The target is NADH-quinone oxidoreductase from Novimethylophilus kurashikiensis.

Target sequence: MPKGRGLNDSVKEQLLVPAPHPATPILNPSTGTHEFGRFPEINSRHVKFPAGPIVLRHGQHRGPNSGFGLVHIWKEHFPVHDSVDQASSHVIGFIQNILRPGSKIHYESELGRRANRPLVWRNREGTAILELREDTDGPVYSIVTAFRSRGPVGFQIGSL

Starting minibinder: MTEAEARSELQHLLGTRQALEAGVSSRELSDYGDYPGTMRELNREIRRMLRRYLRLRRERLRREQ

Backbone model:
């Protein structure tokens, strides 16, 4: 049995710690799943959004206002933390608070490129901006960014 | 390529494999970053980079002797 080689593998694992891919989903510690919420079907005269899970990805930060996901939220809005590992529980908790059932879904009309980005707002918590994407298993709402805000932008189209 | 660069690239390839094993689709991996195209190709790249990293590390340790 090669179990004694596990100690050598542990040393090599320290040298080989994976660097998360930007698409890597973040586990929601409250549920043990990758779902941070469930976006409802919205079908109105002006906007259509399919139902689907809301997910947080590891993401990346490419610069000011450029990036998505956990790393981008950390760098752009929670920079007091020295690492993504230190920041992650705080960002996750903040996102969970915004994405509670009853939070309002808003849409800011943008001709052209941003039609697939609804937002979720929760009074006293903040705003999460989502991006609708089609995955192999159907529509998914990937969290682009989140930040503290006193009020939403755009107009209400639904609620979680 | 330096030992540090090889290590960094290996860490990235391992992270890509973790994402694939967690159910991230090939399309999403390609859309958000680099992906060789199949698990077979990814494992081949991992083995190649591991061998390169270990060779560079061994050469460094020999020089420091």
């Amino acid at each position: 049995m090669p179990k004694g080689r596990g100690l050598n593998d542990s040393v090599k694992e320290q040298l080989l710690v994976p660097a998360p891919h930007p698409a890597t989903p973040i586990l929601n510690p409250s549920t043990g799943t990758h779902e941070f919420g469930r976006f409802p079907e919205i079908n109105s005269r002006h906007v259509k959004f399919p139902a689907g899970p809301i997910v947080l990805r590891h993401g990346q930060h490419r610069g000011p206002n450029s990036g998505f996901g956990l790393v981008h939220i950390w760098k752009e809005h929670f920079p007091v933390h020295d690492s993504v590992d230190q920041a992650s529980s705080h960002v996750i908790g903040f996102i969970q608070n915004i994405l509670r059932p009853g939070s309002k879904i808003h849409y800011e009309s943008e001709l052209g490129r941003r039609a697939n980005r609804p937002l979720v707002w929760r009074n006293r918590e903040g705003t999460a901006i989502l991006e609708l994407r089609e995955d192999t298993d159907g529509p998914v709402y990937s969290i682009v960014t989140a930040f503290r805000s006193r009020g939403p932008v755009g107009f209400q189209i639904g609620s979680l | 390529m330096t030992e540090a660069e090889a290590r960094s690239e290996l860490q990235h390839l391992l992270g890509t494999r973790q994402a694939l094993e967690a159910g991230v689709s090939s399309r999403e991996l390609s859309d958000y970053g680099d992906y060789p195209g199949t698990m077979r190709e990814l494992n081949r790249e991992i083995r190649r980079m591991l061998r390169r990293y270990l060779r560079l590390r061994r050469e460094r340790l020999r020089r420091e002797q």

Every structure and binding outcome here comes from computation, not experiment.

Problem: Binder R7, in helix 1, has no steady target contact, while E28, in helix 2, forms a salt bridge with target R57 near the like-charged D135. Is R7L/E28P a predicted upgrade on the starting baseline?

Solution: No, a large downgrade, and the mutant cannot be placed reliably on the target. Proline removes the charge and probably disturbs helix 2, though R7L may contribute.

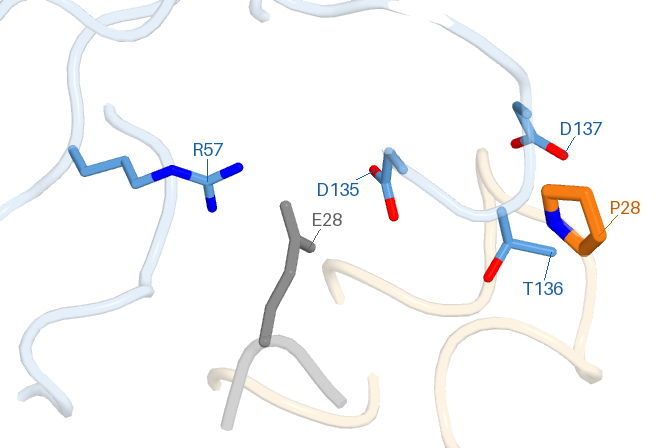
E28P on the baseline's pose near target R57 and D135, with the old side chain gray, the new one orange and target residues blue. Each close-up shows one of several predicted models, with close polar atoms joined by dashes; a bond that most other predictions lack is treated as absent in the text.

Problem: Binder E28 pairs with target R57, and loop residue D34 grazes target H21. Is E28K/D34N worth pursuing for binding?

Solution: No, it is predicted to bind worse. K28 puts a positive charge beside target R57 and R133, likely turning attraction into repulsion, and N34 makes no steady contact.

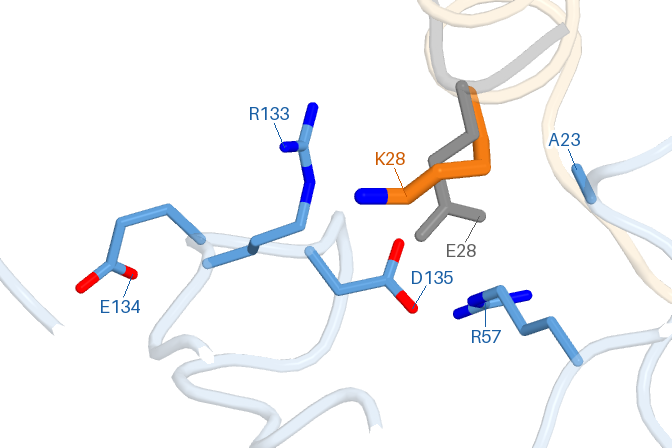
E28K near target R57, R133 and D135.

Problem: Binder D31, in helix 2, forms a salt bridge with target R133, and loop residue P36 has no steady contact. Is D31E/P36G a predicted improvement or regression?

Solution: An improvement, and it becomes the baseline. E31 keeps the bridge and G36 stays off the target, so the contacts do not explain the gain. Glutamate's longer reach or a more flexible loop may help.

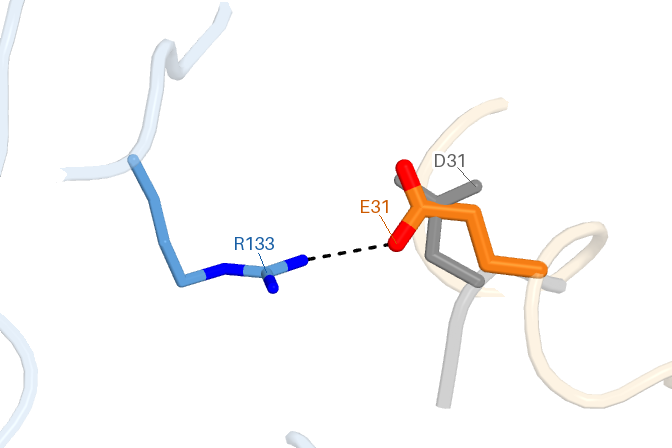
D31E beside target R133.

Problem: Binder Y32, in helix 2, rests against target H21, P22, A23 and F68 and hydrogen-bonds to R57. Binder D34 now hydrogen-bonds to target H21. Does Y32F/D34Y lose predicted affinity?

Solution: Yes, affinity is lost. F32 gives up target R57 and A23, and Y34 leaves H21. Losing these polar links may outweigh new contacts with target D9 and E13.

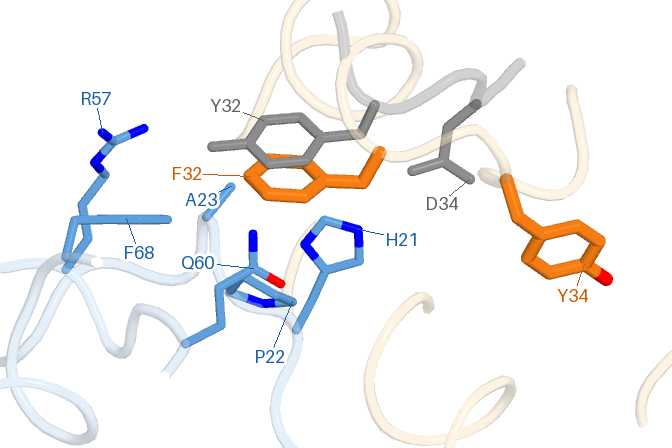
Y32F/D34Y near target H21, P22, R57 and F68.

Problem: In helix 1, binder Q11 hydrogen-bonds to the backbone of target V17 and A19, H12 brushes target A19 and H21, and T16 brushes H21. Binder Y32 lies against target H21 to A23 and F68, bonding to R57. Would Q11R/H12K/T16V/Y32F improve our hit?

Solution: Yes, a predicted improvement, and the new baseline. R11 keeps the backbone bonds and also leans on target A19, while K12 and V16 remain peripheral. F32 keeps the ring contacts without the R57 bond. Elsewhere, binder R17 pairs with target E13, and binder I46 and L50 meet target E13 and K12. No swap earns the credit alone, but the hydroxyl at 32 looks dispensable, casting suspicion on D34Y in the previous mutant.

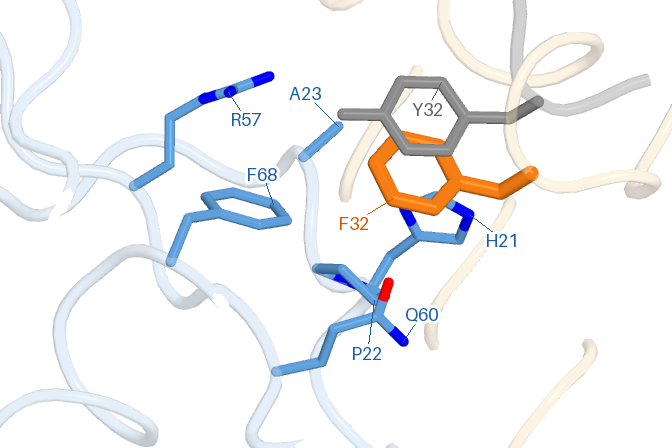
Y32F among target H21, P22, A23 and F68.

Problem: Binder R17, in helix 1, pairs with target E13, and binder E28 now bridges both target R57 and R133. Is R17H/E28N a predicted upgrade?

Solution: No, a large downgrade, with no dependable binding pose. Both replacements are essentially neutral, so the likely cause is losing salt bridges at separate ends of the site.

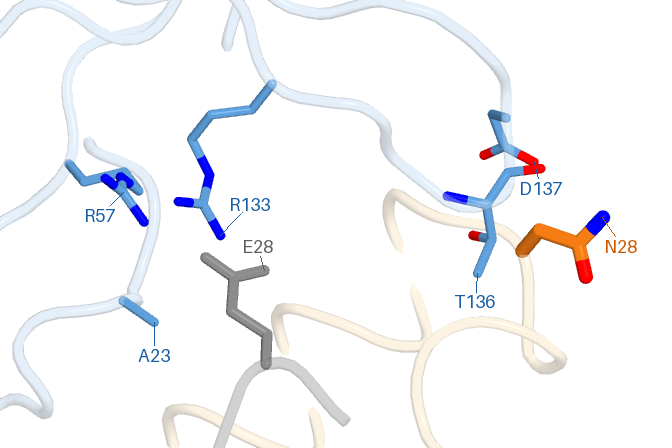
E28N on the baseline's pose near target R57 and R133.

Problem: Binder E28 touches target A23 and bridges R57 and R133, while binder F32 covers target H21 to A23 and F68. Is E28D/F32H worth pursuing for binding?

Solution: No, modelled binding is worse. D28 keeps target R133 but misses R57, and both new residues lose A23. Aspartate may be too short, and histidine too polar for this largely nonpolar patch.

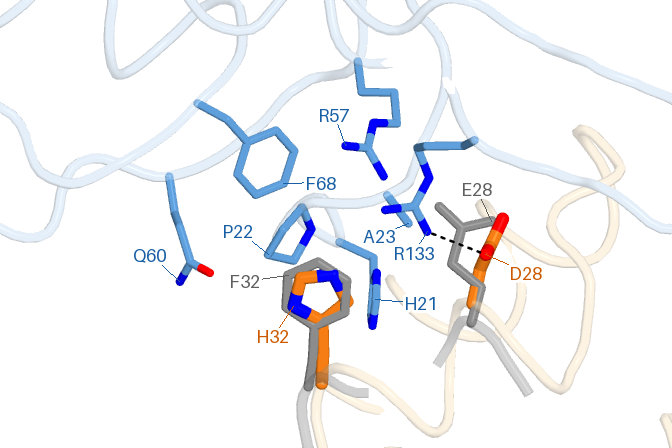
E28D/F32H near target A23, R57, F68 and R133.

Problem: Binder F32 sits on that same patch, and D34 hydrogen-bonds to target H21. Is F32D/D34Y a predicted improvement or regression?

Solution: A large regression. D32 has no steady contact, and binder A19 and I46 lose their partners too. Y34 settles against target H21 and P22, but apparently cannot make up for trading the ring at 32 for a small acid.

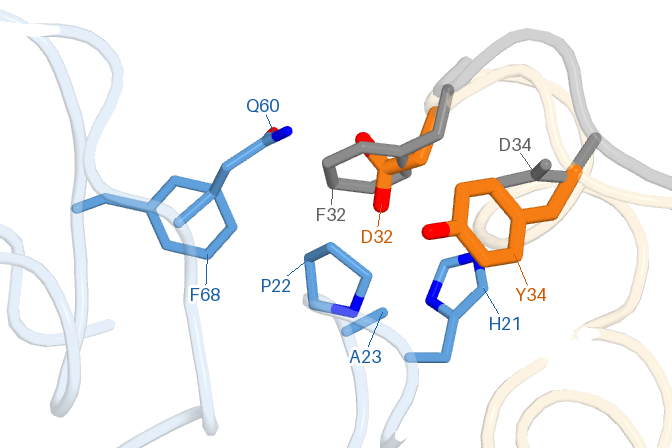
F32D/D34Y near target H21, P22 and F68.

Problem: Binder L10, in helix 1, touches target L16, and binder L50, in helix 3, touches target K12. Does L10V/L50I lose predicted affinity?

Solution: No, affinity is about preserved, and the baseline stays. V10 still reaches target L16, while I50 shifts to target E13, which binder I46 leaves. These conservative swaps seem merely to redistribute the packing.

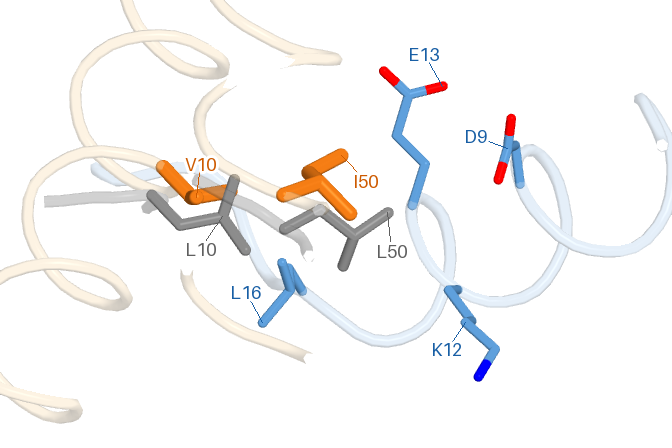
L10V/L50I near target K12, E13 and L16.

Problem: Binder R11 holds target V17 and A19, Q18 in helix 1 touches target P18, loop residue V24 touches target A23, and E64 in helix 3 has no steady contact. Would R11Q/Q18E/V24I/E64Q improve our hit?

Solution: No, a large predicted setback. Q11 keeps the backbone bonds but stops leaning on target A19, and binder L50 loses target K12. E18 still meets target P18, I24 adds P25, and Q64 stays clear. Such modest changes do not explain the size of the drop.

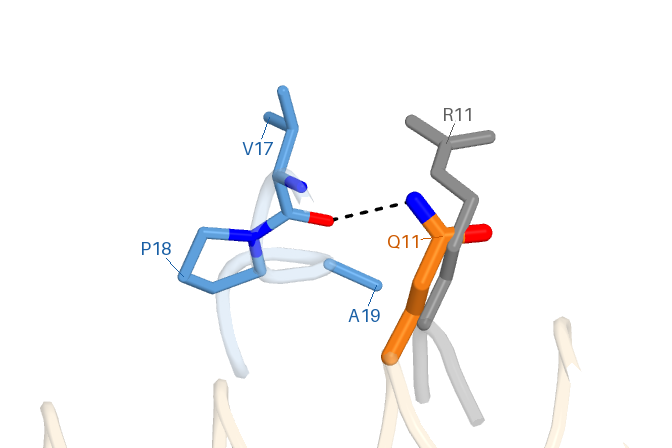
R11Q beside target V17, P18 and A19.

Problem: In helix 3, binder R47 skims target D9 and L50 touches target K12. Is R47M/L50Y a predicted upgrade?

Solution: No, more of a sidegrade, so the baseline stays. M47 reaches target M1 and L7, and Y50 hydrogen-bonds to target S10 and touches L16. Those gains may be offset by the lost salt bridges from binder R17 to target E13 and binder E28 to target R133.

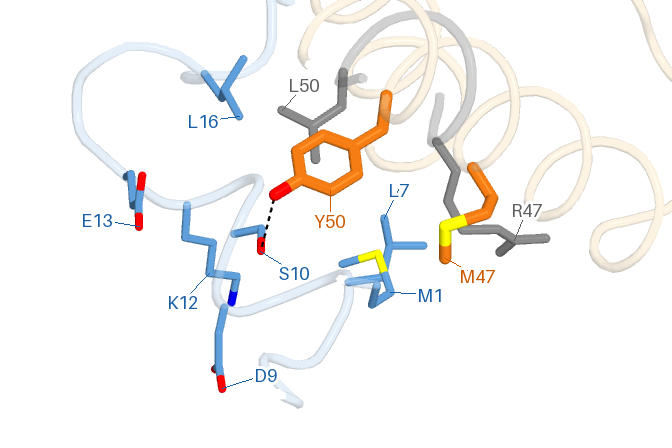
R47M/L50Y near target M1, L7, S10 and L16.

Problem: Binder G15, in helix 1, lies close to target P18, A19 and H21. Binder Q18 touches target P18, L29 in helix 2 touches target H21, and L50 touches target K12. Is G15H/Q18M/L29F/L50I worth pursuing for binding?

Solution: No, it is predicted to bind far worse, with no trustworthy placement. L50I was tolerated earlier, so crowding of the target loop by H15 or F29 is plausible, though M18 may also matter.

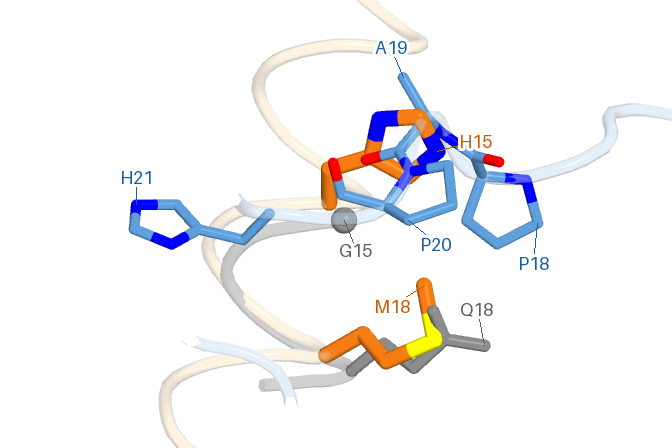
G15H/Q18M on the baseline's pose beside target P18 to H21.

Problem: In helix 1, binder L10 touches target L16 and binder A22 touches target P25. Is L10A/A22L a predicted improvement or regression?

Solution: An improvement, and both swaps join the baseline. L22 offers target P25 a larger nonpolar surface. A10 only grazes target L16, but binder R11 and L50 now reach it, and L50 adds target E13. The smaller residue may let its neighbours close in, though neither swap is tested alone.

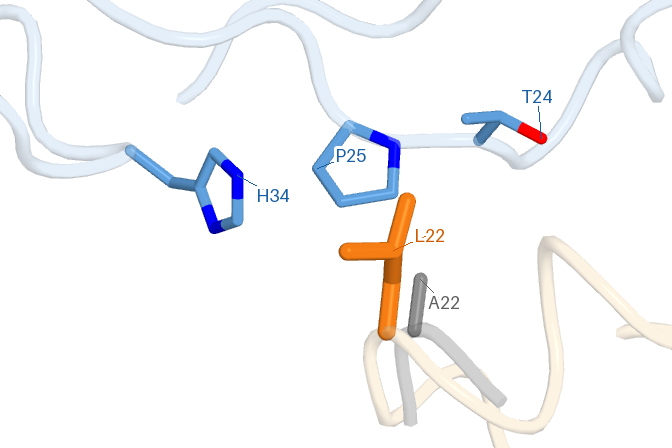
A22L near target T24, P25 and H34.

Problem: Binder Q18 skims target P18 and P20, and binder A19, in helix 1, touches target H21. In helix 3, binder L50 covers target K12, E13 and L16, and L54 meets target K12. Does Q18L/A19E/L50F/L54I lose predicted affinity?

Solution: Yes, a great deal, and no convincing pose emerges. A larger, charged residue at 19 may not fit against the target loop, but any of these swaps could contribute.

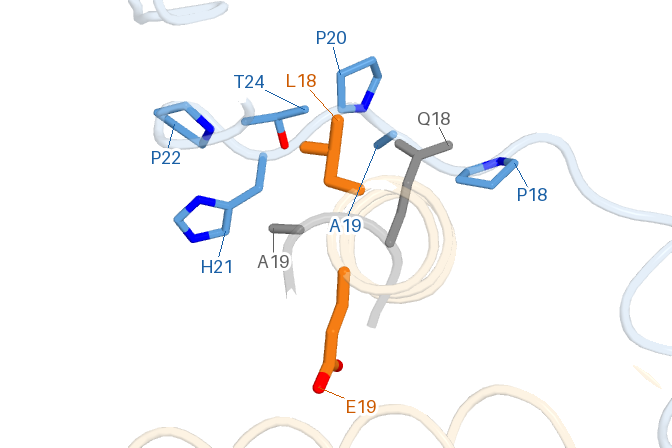
Q18L/A19E on the baseline's pose near target P18, P20 and H21.

Problem: Binder A10 grazes target L16, V24 touches target A23, F32 now meets target H21, P22, Q60 and F68, and loop residue G37 has no steady contact. Would A10L/V24I/F32Y/G37I improve our hit?

Solution: No, a large predicted setback. I24 and Y32 keep the same partners, while L10 and I37 make no steady contact. Binder R11, L50 and Y53 all lose target L16, although L14 gains it. Renewed bulk at 10 may disrupt that cluster, or I37 may strain the loop.

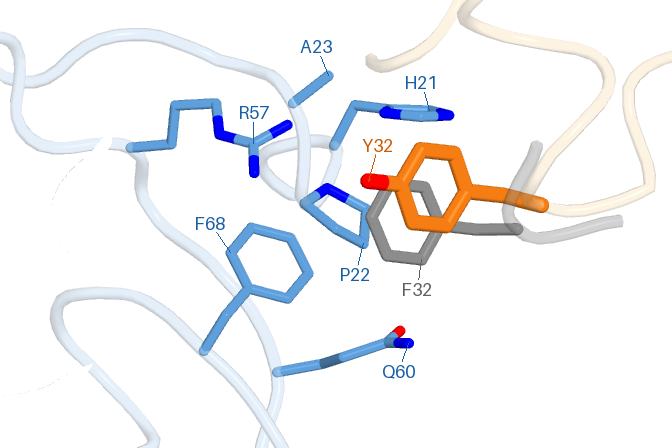
F32Y among target H21, P22, Q60 and F68.

Problem: Binder G15 lies close to target P18, A19 and H21, and binder L50 covers target K12, E13 and L16. Is G15L/L50W a predicted upgrade?

Solution: No, a large downgrade, and the binder's position becomes uncertain. As with histidine, a side chain at 15 probably crowds the target loop, and tryptophan may be too big at 50.

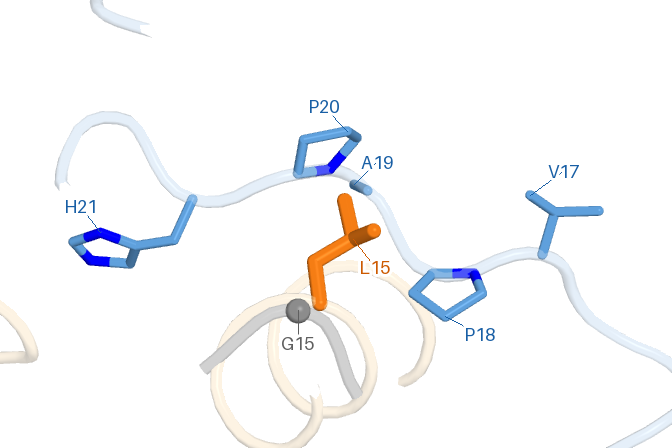
G15L on the baseline's pose beside target P18, A19 and H21.

The best design overall carries L10A/Q11R/H12K/T16V/A22L/D31E/Y32F/P36G. It is predicted to bind far better than the start, with a confidently modelled interface.

Final sequence: MTEAEARSEARKLLGVRQALELGVSSRELSEFGDYGGTMRELNREIRRMLRRYLRLRRERLRREQ

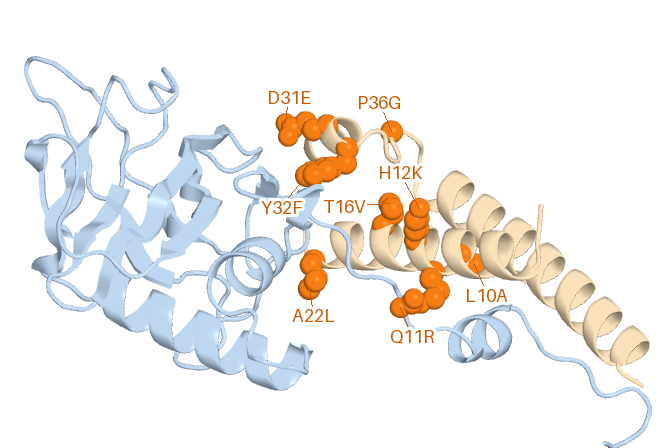
The final complex, with the target pale blue, the binder pale orange and side chains changed from the start as orange spheres.

For this target, the predictions favor a binder that hugs the loop from L16 to P25. Binder R11 bonds to its backbone, small G15 and A19 appear to leave it room, and L22 covers target P25. Phenylalanine at binder 32 suits target H21, P22 and F68, with D34 hydrogen-bonding to H21. Glutamates at binder 28 and 31 complement target R57 and R133, while binder R17 and R47 pair with target E13 and D9. Around target K12 and L16, the favored arrangement is a small residue at binder 10 and leucine at 50, where isoleucine and tyrosine also appear tolerated.

The predictions argue against replacing binder E28 or D34, putting histidine or aspartate at 32, or adding bulk at 15. Mutants altering Q18 or V24 also fare poorly. Because swaps always come in groups, each of these preferences is an inference.